# Side-chain changes in a nanobody against L-rhamnose mutarotase

A histidine projects from a helix of L-rhamnose mutarotase from Pseudomonadota, the target of this nanobody. In the starting model, the binder's framework and all three of its variable loops (CDR1 to CDR3) meet around that residue. All structures and outcomes described here are computational predictions rather than measurements.

Target sequence: MPRRYYALDLRDDDAAIAEYERLHQPGNVWPEIAATIHASGIEEMEIFRTGNRLVMVVQVPDDYDVPIKRQVDDPMTHAWEALMDRYQQRLPWAETGQKWVPMARIFSLAETLSAGLSGKKT

Starting nanobody: QVQLVEYGGGSVQAGGYLRLSCVASGSLSDFDYTGWYRQAPGKERELVASISRRGSTWYADSVKGRFTISRDNAKNTVYLQMNSLKPEDTAVYYCAAVEYFPFGWDYWGQGTQVTVSS

In silico complex, binder last:
Amino acid sequence: MPRRYYALDLRDDDAAIAEYERLHQPGNVWPEIAATIHASGIEEMEIFRTGNRLVMVVQVPDDYDVPIKRQVDDPMTHAWEALMDRYQQRLPWAETGQKWVPMARIFSLAETLSAGLSGKKT
Amino acid sequence: QVQLVEYGGGSVQAGGYLRLSCVASGSLSDFDYTGWYRQAPGKERELVASISRRGSTWYADSVKGRFTISRDNAKNTVYLQMNSLKPEDTAVYYCAAVEYFPFGWDYWGQGTQVTVSS
């Protein structure tokens, strides 16, 4: 099952970072949010932080297409997004309107080993 | 690229009413949510009402029972009926639309001023 990686920042403010992390703890995230994410076809989602930089790792089916119309119908998800906006900061290279920016894979050991090392002459 | 344009702002006395409209340049069926935010001077922007793709609604506690959001997909328009207006409702009101939850693409109008006199 493929993984997709996204980046976003938090405001560089210790209180904002702490509150964002608190809101994402298992007892604090709104149940409607977790349910809606799972119902949208996302199989797993994790968010990692270093400083004010976030990396979100998402596990989805091979045919998952986020731009295609989804059956997202719980309006609590919009209220959650509005709450998150208080703490989030767009990346400088994000397109207008874009929050989570997709990350390109620039290295894969498995692909490197498959493509090259069998042909090396010593 | 989607454009949103707000109409219907203005000045009213406390207890009055206004109806805002937001016209989209594209199909509203492309958005997971469309909603209204407001921002008073010196305050953070806050979501006041939202309507989902399938028509489910949400309201902030401060406007529940007074504001009603609705949508006309044939006209690509979202409305905010604001009744029993109070001076604390004075703000710039913005229409916004969100695609691709949970990844978050949003589009915003330019805003329309609502002023409520006591």

Residues are numbered sequentially along each chain, without an antibody numbering scheme. Each design alters the binder and is compared with the best design so far, initially the starting nanobody.

## Serine 50 to arginine, valine 98 to leucine

Ser50 in CDR2 hydrogen-bonds to the target's His78, and Val98 in CDR3 rests against the same histidine. The design ranks far lower, with no reliable binding pose. Arginine may crowd His78, although the leucine could also contribute.

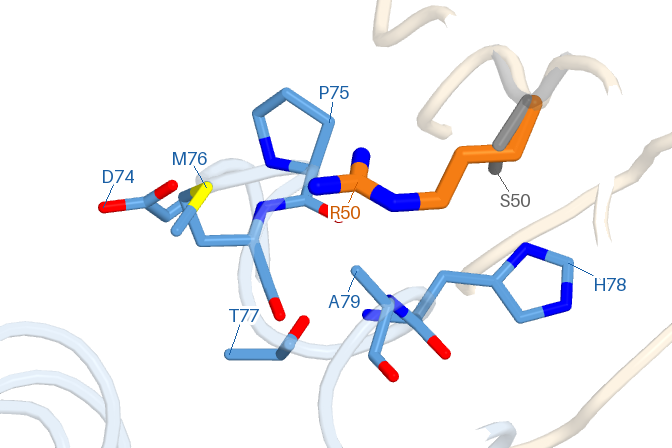
Serine 50 to arginine, overlaid on the earlier pose near His78, with the old side chain gray, the new one orange and target residues blue. Only one of the repeated predictions is pictured each time, with dashes for its possible hydrogen bonds; the text counts only contacts that most of the models share.

## Tyrosine 33 to phenylalanine, serine 52 to proline, arginine 53 to glutamate

Tyr33 in CDR1 lies against target residues Asp74, Pro75, Thr77 and His78, hydrogen-bonding to Thr77 and the Asp74 backbone. In CDR2, Ser52 bonds to the target's Asp73, while Arg53 grazes Lys69 and Arg70. Predicted binding is much weaker, and the pose is uncertain. Proline's inability to donate a hydrogen bond is one possible cause.

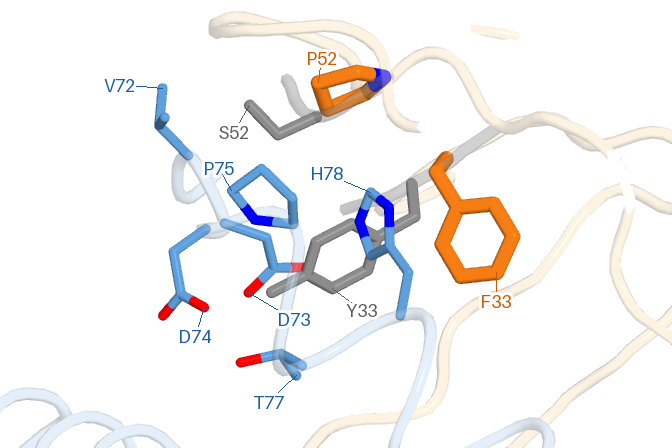
Tyrosine 33 to phenylalanine and serine 52 to proline, near target Asp73 and His78.

## Tyrosine 33 to leucine, aspartate 106 to glutamate

Tyr33 covers the target from Asp74 to His78. Asp106 in CDR3 forms a salt bridge with target Arg90 and a backbone bond with Gly97, close to the like-charged Asp85. The pair is predicted to be very damaging, leaving no dependable pose. Either the lost ring or the longer acid could be responsible.

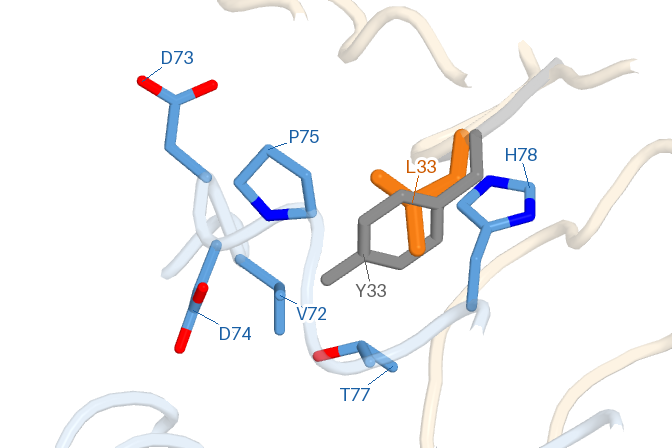
Tyrosine 33 to leucine, near target Pro75, Thr77 and His78.

## Serine 52 to asparagine

Ser52 sits against the target's Asp73 and hydrogen-bonds to it. With this change alone, the modelled interface deteriorates sharply and the binder cannot be placed with confidence. Asparagine also donates hydrogen bonds, so serine's small size and hydroxyl geometry probably matter.

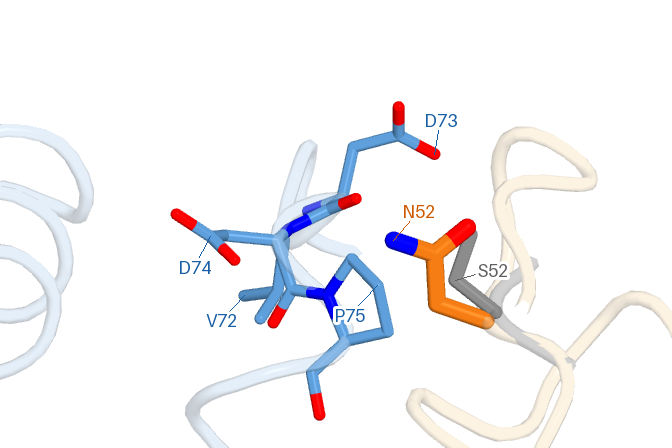
Serine 52 to asparagine, overlaid on the earlier pose beside target Asp73.

## Tyrosine 33 to glutamate, tyrosine 100 to isoleucine, phenylalanine 103 to tyrosine

Tyr33 adjoins the target's Asp74. In CDR3, Tyr100 touches target Val66 and Pro67, and Phe103 meets Tyr6, Met56, Val58 and Val66 while bonding to the Trp100 backbone. This design ranks far lower and has no settled pose. Glutamate might be repelled by the target's aspartates, but the three effects cannot be separated.

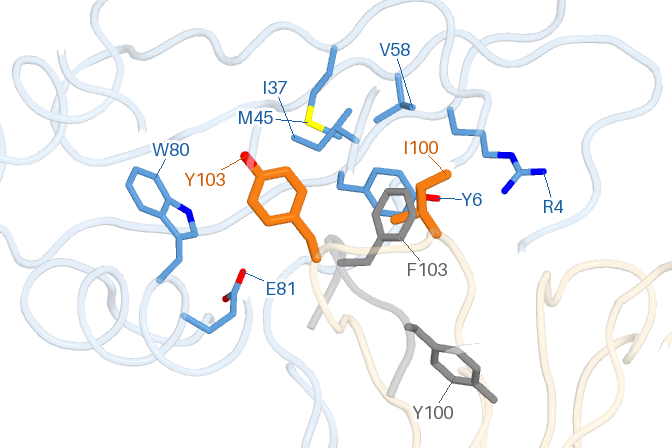
Phenylalanine 103 to tyrosine and tyrosine 100 to isoleucine, with target Tyr6, Met45 and Glu81.

## Serine 29 to tyrosine, phenylalanine 101 to histidine

Ser29 in CDR1 has no lasting target contact, whereas Phe101 in CDR3 touches Thr36, Ile37, Thr77 and Glu81. The changes are predicted to be tolerated, without a gain, and are not kept.

Tyr29 also stays clear of the target. His101 moves against target Ile68 and Lys69, bonding to the Ile68 backbone, and the binder's Tyr100 takes over Thr77 and Glu81. This exchange may offset contacts lost by Tyr33 and Ser52.

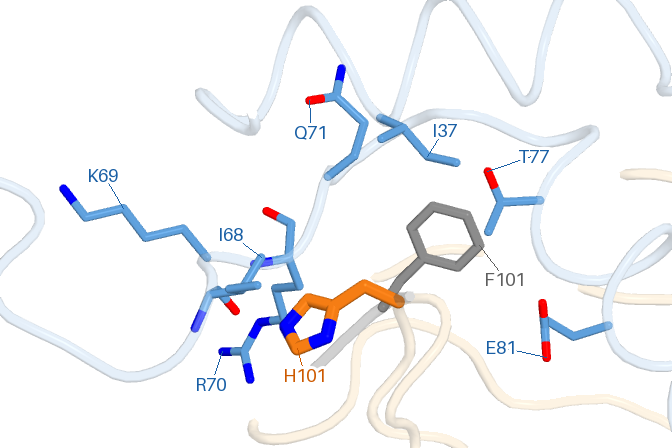
Phenylalanine 101 to histidine, with target Ile68, Lys69, Thr77 and Glu81.

## Serine 50 to proline, serine 52 to alanine, serine 56 to glycine

Of these CDR2 serines, Ser50 bonds to the target's His78 and the other two to Asp73, with Ser56 also touching Pro75. Predicted binding is far weaker, and no credible pose emerges. Losing three bonding hydroxyls at once is a likely explanation.

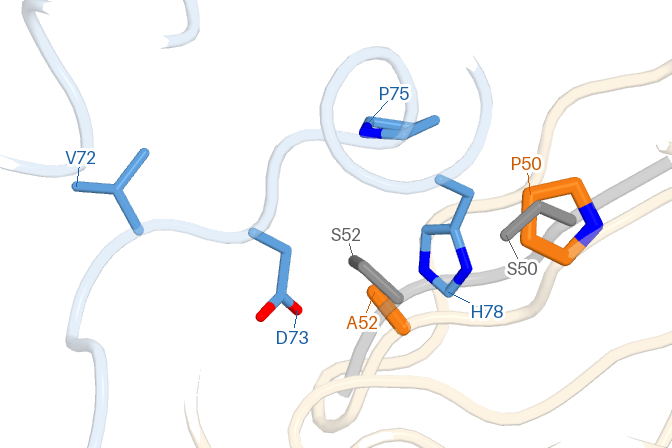
Serine 50 to proline and serine 52 to alanine, near target Asp73 and His78.

## Serine 29 to isoleucine, serine 52 to arginine, phenylalanine 101 to tryptophan

Ser29 lies away from the target, Ser52 bonds to its Asp73, and Phe101 rests on its helices around Ile37 and Thr77. The combination is predicted to be very harmful, with the pose unresolved. Arginine complements Asp73 in charge but may be too large, as asparagine seems to be.

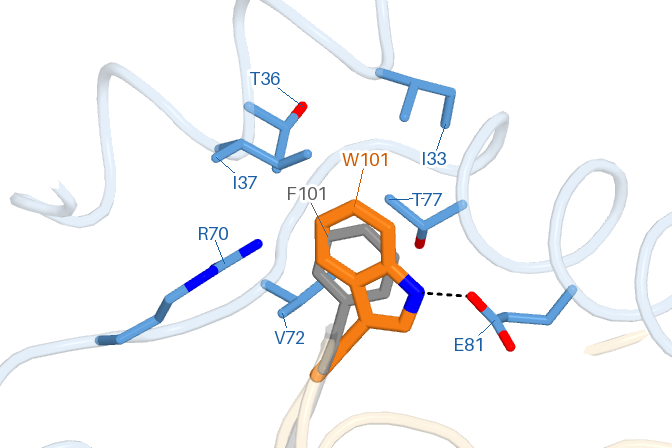
Phenylalanine 101 to tryptophan, among target Thr36, Ile37, Thr77 and Glu81.

## Aspartate 30 to serine

Asp30 in CDR1 only brushes the target's Lys69. The change is predicted to be harmless but no better, so the starting nanobody remains the best design so far. Ser30 makes no steady contact, suggesting a peripheral position. Elsewhere, binder Glu44 gains a salt bridge to target Arg11, and Phe101 reaches Ile33.

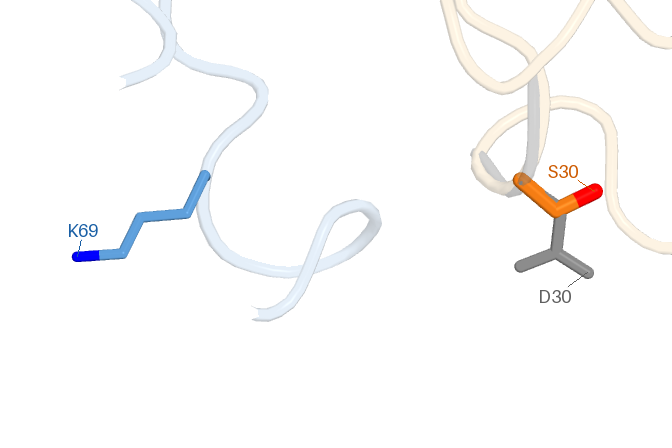
Aspartate 30 to serine, near target Lys69.

## Aspartate 32 to asparagine, tyrosine 33 to tryptophan, phenylalanine 103 to leucine

Asp32 in CDR1 skims the target's Arg70, Tyr33 bonds to Asp74 and Thr77, and Phe103 covers the patch around Tyr6 and Met56. The design ranks lower.

Asn32 makes only glancing contacts. Trp33 touches target Val72, Thr77 and His78 and keeps the Asp74 bond, but not the one to Thr77. Leu103 retains its backbone bond yet packs against Tyr6 alone. Thinner packing may contribute, though no change is isolated.

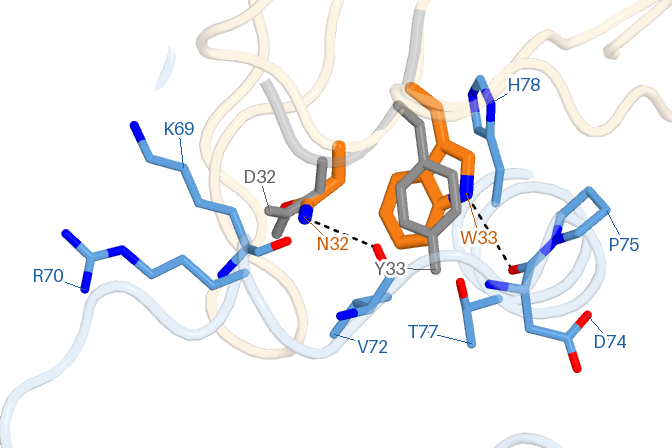
Tyrosine 33 to tryptophan and aspartate 32 to asparagine, near target Val72, Asp74 and His78.

## Serine 50 to lysine, tyrosine 100 to asparagine

Ser50 bonds to the target's His78, and Tyr100 leans on Val66 and Pro67. The modelled interface deteriorates severely, losing any well-defined pose. Like arginine, lysine may fit poorly beside His78, but the loss of the Tyr100 ring could matter too.

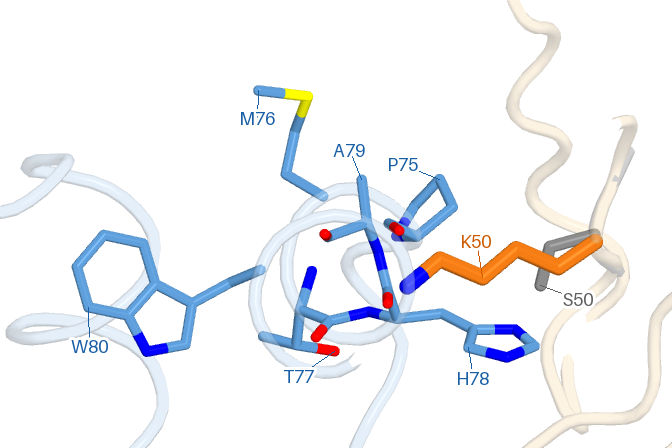
Serine 50 to lysine, overlaid on the earlier pose near target His78.

## Serine 56 to tyrosine, phenylalanine 101 to glutamate

Ser56 bonds to the target's Asp73, while Phe101 contacts Ile37, Glu81 and their neighbours. Predicted binding is much weaker, with no trustworthy pose. Tyrosine could crowd Asp73, and the new glutamate could repel Glu81.

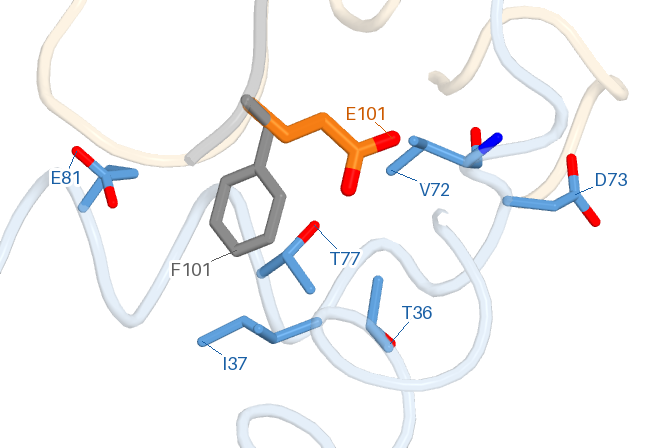
Phenylalanine 101 to glutamate, overlaid on the earlier pose near target Ile37 and Glu81.

## Tyrosine 33 to valine, threonine 34 to glutamine, proline 102 to isoleucine

Tyr33 packs against the target's His78, which Thr34 just reaches. Pro102 in CDR3 touches target Ile37, Ile42 and Met45. The design ranks far lower, and its placement is unreliable. Valine cannot cover the same surface as a ring, and removing proline may loosen CDR3.

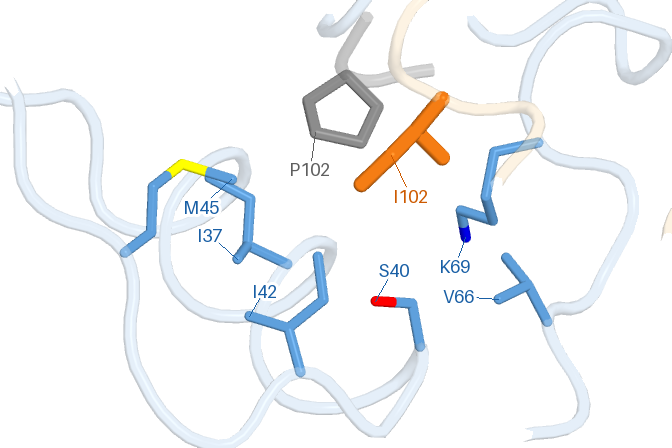
Proline 102 to isoleucine, near target Ile37, Ile42 and Met45.

## Aspartate 32 to tryptophan, serine 52 to aspartate, phenylalanine 103 to tryptophan

Asp32 grazes the target's Arg70, Ser52 bonds to Asp73, and Phe103 lies against Tyr6 and Met56. Together the changes are predicted to be highly damaging, and no convincing pose remains. Asp52 is a plausible cause, since it would set one negative charge against another.

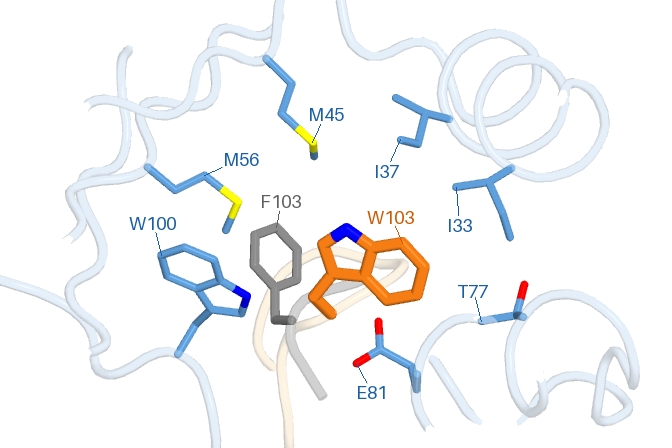
Phenylalanine 103 to tryptophan, with target Met45, Met56 and Trp100.

## Aspartate 30 to glycine, tyrosine 33 to phenylalanine, phenylalanine 103 to tryptophan

Asp30 brushes the target's Lys69, Tyr33 bonds to Asp74 and Thr77, and Phe103 touches Tyr6, Met56, Val58 and Val66. This design ranks higher and becomes the best design so far, carrying all three changes forward.

Gly30 has no steady contact. Phe33 gives up the hydrogen bonds but spreads across target residues Val72 to Pro75, Thr77 and His78. Trp103 adds a hydrogen bond to Tyr6 while keeping Met56, Val58 and the backbone bond to Trp100. The binder's Tyr100 replaces Phe101 against Thr77 and Glu81. Broader packing and the new bond may both help, and the companion changes now seem likelier causes of the earlier setbacks with Phe33 and Trp103.

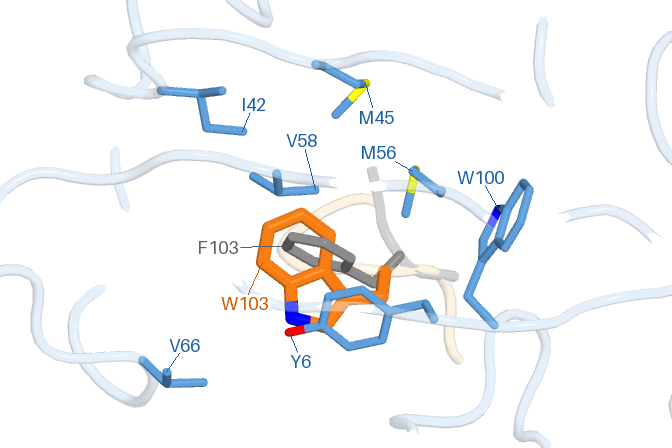
Phenylalanine 103 to tryptophan, with target Tyr6, Met56, Val58 and Trp100.

## Phenylalanine 33 to methionine, arginine 54 to leucine, proline 102 to isoleucine

Phe33 spans the target from Val72 to His78. Arg54 in CDR2 touches Asp73 and bonds to it through the backbone, while Pro102 now lacks a steady contact. The modelled interface deteriorates greatly, leaving the pose in doubt. Losing a ring, a positive charge beside Asp73 or proline's rigidity could each contribute.

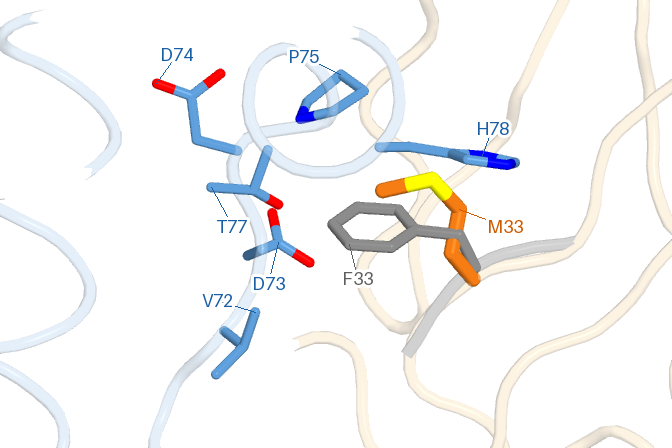
Phenylalanine 33 to methionine, overlaid on the earlier pose near target Pro75 and His78.

## Phenylalanine 33 to leucine

Phe33 lies across the target's Val72, Pro75, His78 and adjoining residues. Predicted binding becomes far weaker, without a reliable pose. Because this change stands alone and leucine is also hydrophobic, the position appears to need a broad, flat ring.

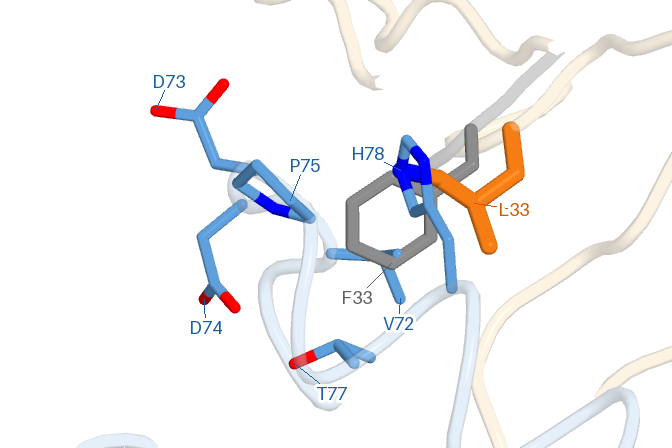
Phenylalanine 33 to leucine, near target Val72, Pro75 and His78.

## Tryptophan 105 to tyrosine

Trp105 in CDR3 rests on the target's Glu95, Gly97 and Gln98. The change is predicted to be advantageous and is kept. Tyr105 still packs against Gly97 and Gln98 and adds hydrogen bonds to Glu95 and Gln98. A ring bearing a hydroxyl probably suits this polar loop, even though a few contacts lapse elsewhere, including Trp103's backbone bond.

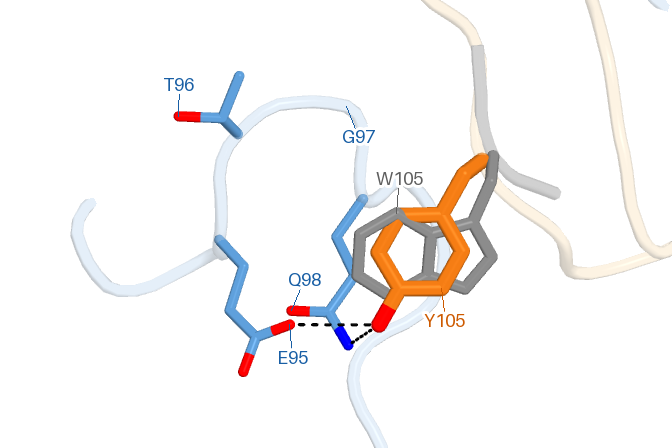
Tryptophan 105 to tyrosine, beside target Glu95, Gly97 and Gln98.

## Valine 98 to tyrosine, tryptophan 103 to proline

Val98 touches the target's His78, and Trp103 now lies against Ile42, Met45, Met56 and Trp100. The modelled interface improves, and both changes are kept.

Tyr98 reaches the target's Glu81, packing against it and forming a hydrogen bond. Pro103 touches target Tyr6, Gln98 and Pro102 and restores the backbone bond to Trp100. The binder's Phe101 gains Ser40 and Arg70, and Phe33 regains Asp73. The added bond and a stiffer CDR3 may both help, but neither change can take sole credit.

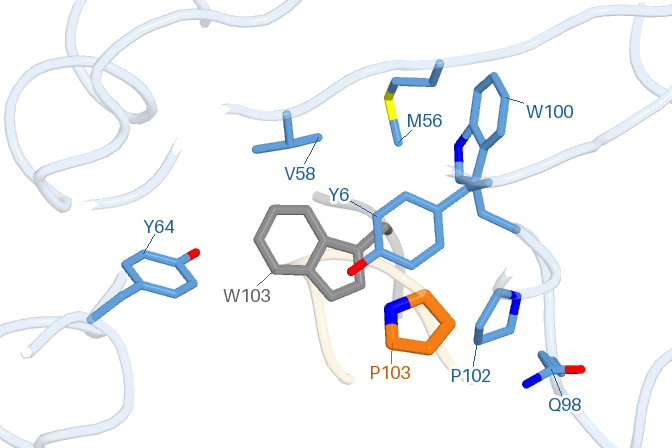
Tryptophan 103 to proline, near target Tyr6, Gln98 and Trp100.

## The resulting nanobody

The best design overall carries Gly30, Phe33, Tyr98, Pro103 and Tyr105. It ranks far higher than the start, and its interface is predicted with confidence.

Final sequence: QVQLVEYGGGSVQAGGYLRLSCVASGSLSGFDFTGWYRQAPGKERELVASISRRGSTWYADSVKGRFTISRDNAKNTVYLQMNSLKPEDTAVYYCAAYEYFPPGYDYWGQGTQVTVSS

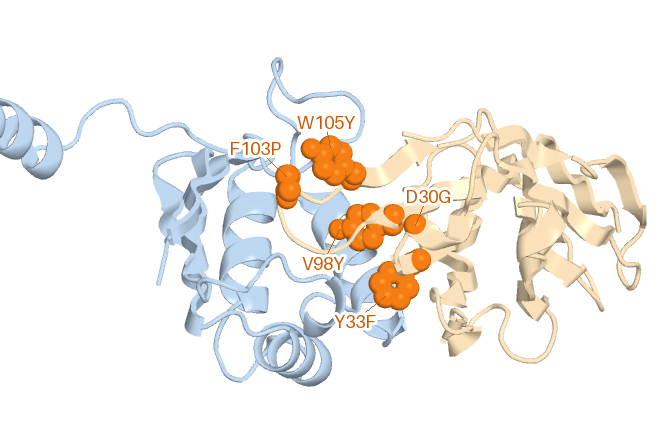
The final complex, with the target pale blue, the binder pale orange and changed side chains as orange spheres.

## What the target asks of a binder

The predictions favor small hydroxyl side chains in CDR2, with Ser52 and Ser56 at the target's Asp73 and Ser50 at His78, supported by framework Tyr37, Leu47 and CDR2's Trp58 along the helix. Binder position 33 is best served by a flat ring such as phenylalanine. The clearest changes to avoid are asparagine at 52 and leucine at 33. Long basic residues at 50 and new acids facing Asp73, Asp74 or Glu81 also look unfavorable, though they appear only in combinations.

In CDR3, the predictions favor tyrosine at 105 against the target's Gln98 and, less certainly, at 98 against Glu81, with rings retained at 100 and 101. Position 103 need not be large, since proline serves alongside Tyr98. The final model joins binder residues 103, 104 and 106 to the backbone of target Trp100, Lys99 and Gly97, and pairs Asp106 with Arg90. Binder positions 29 and 30 appear to contribute little.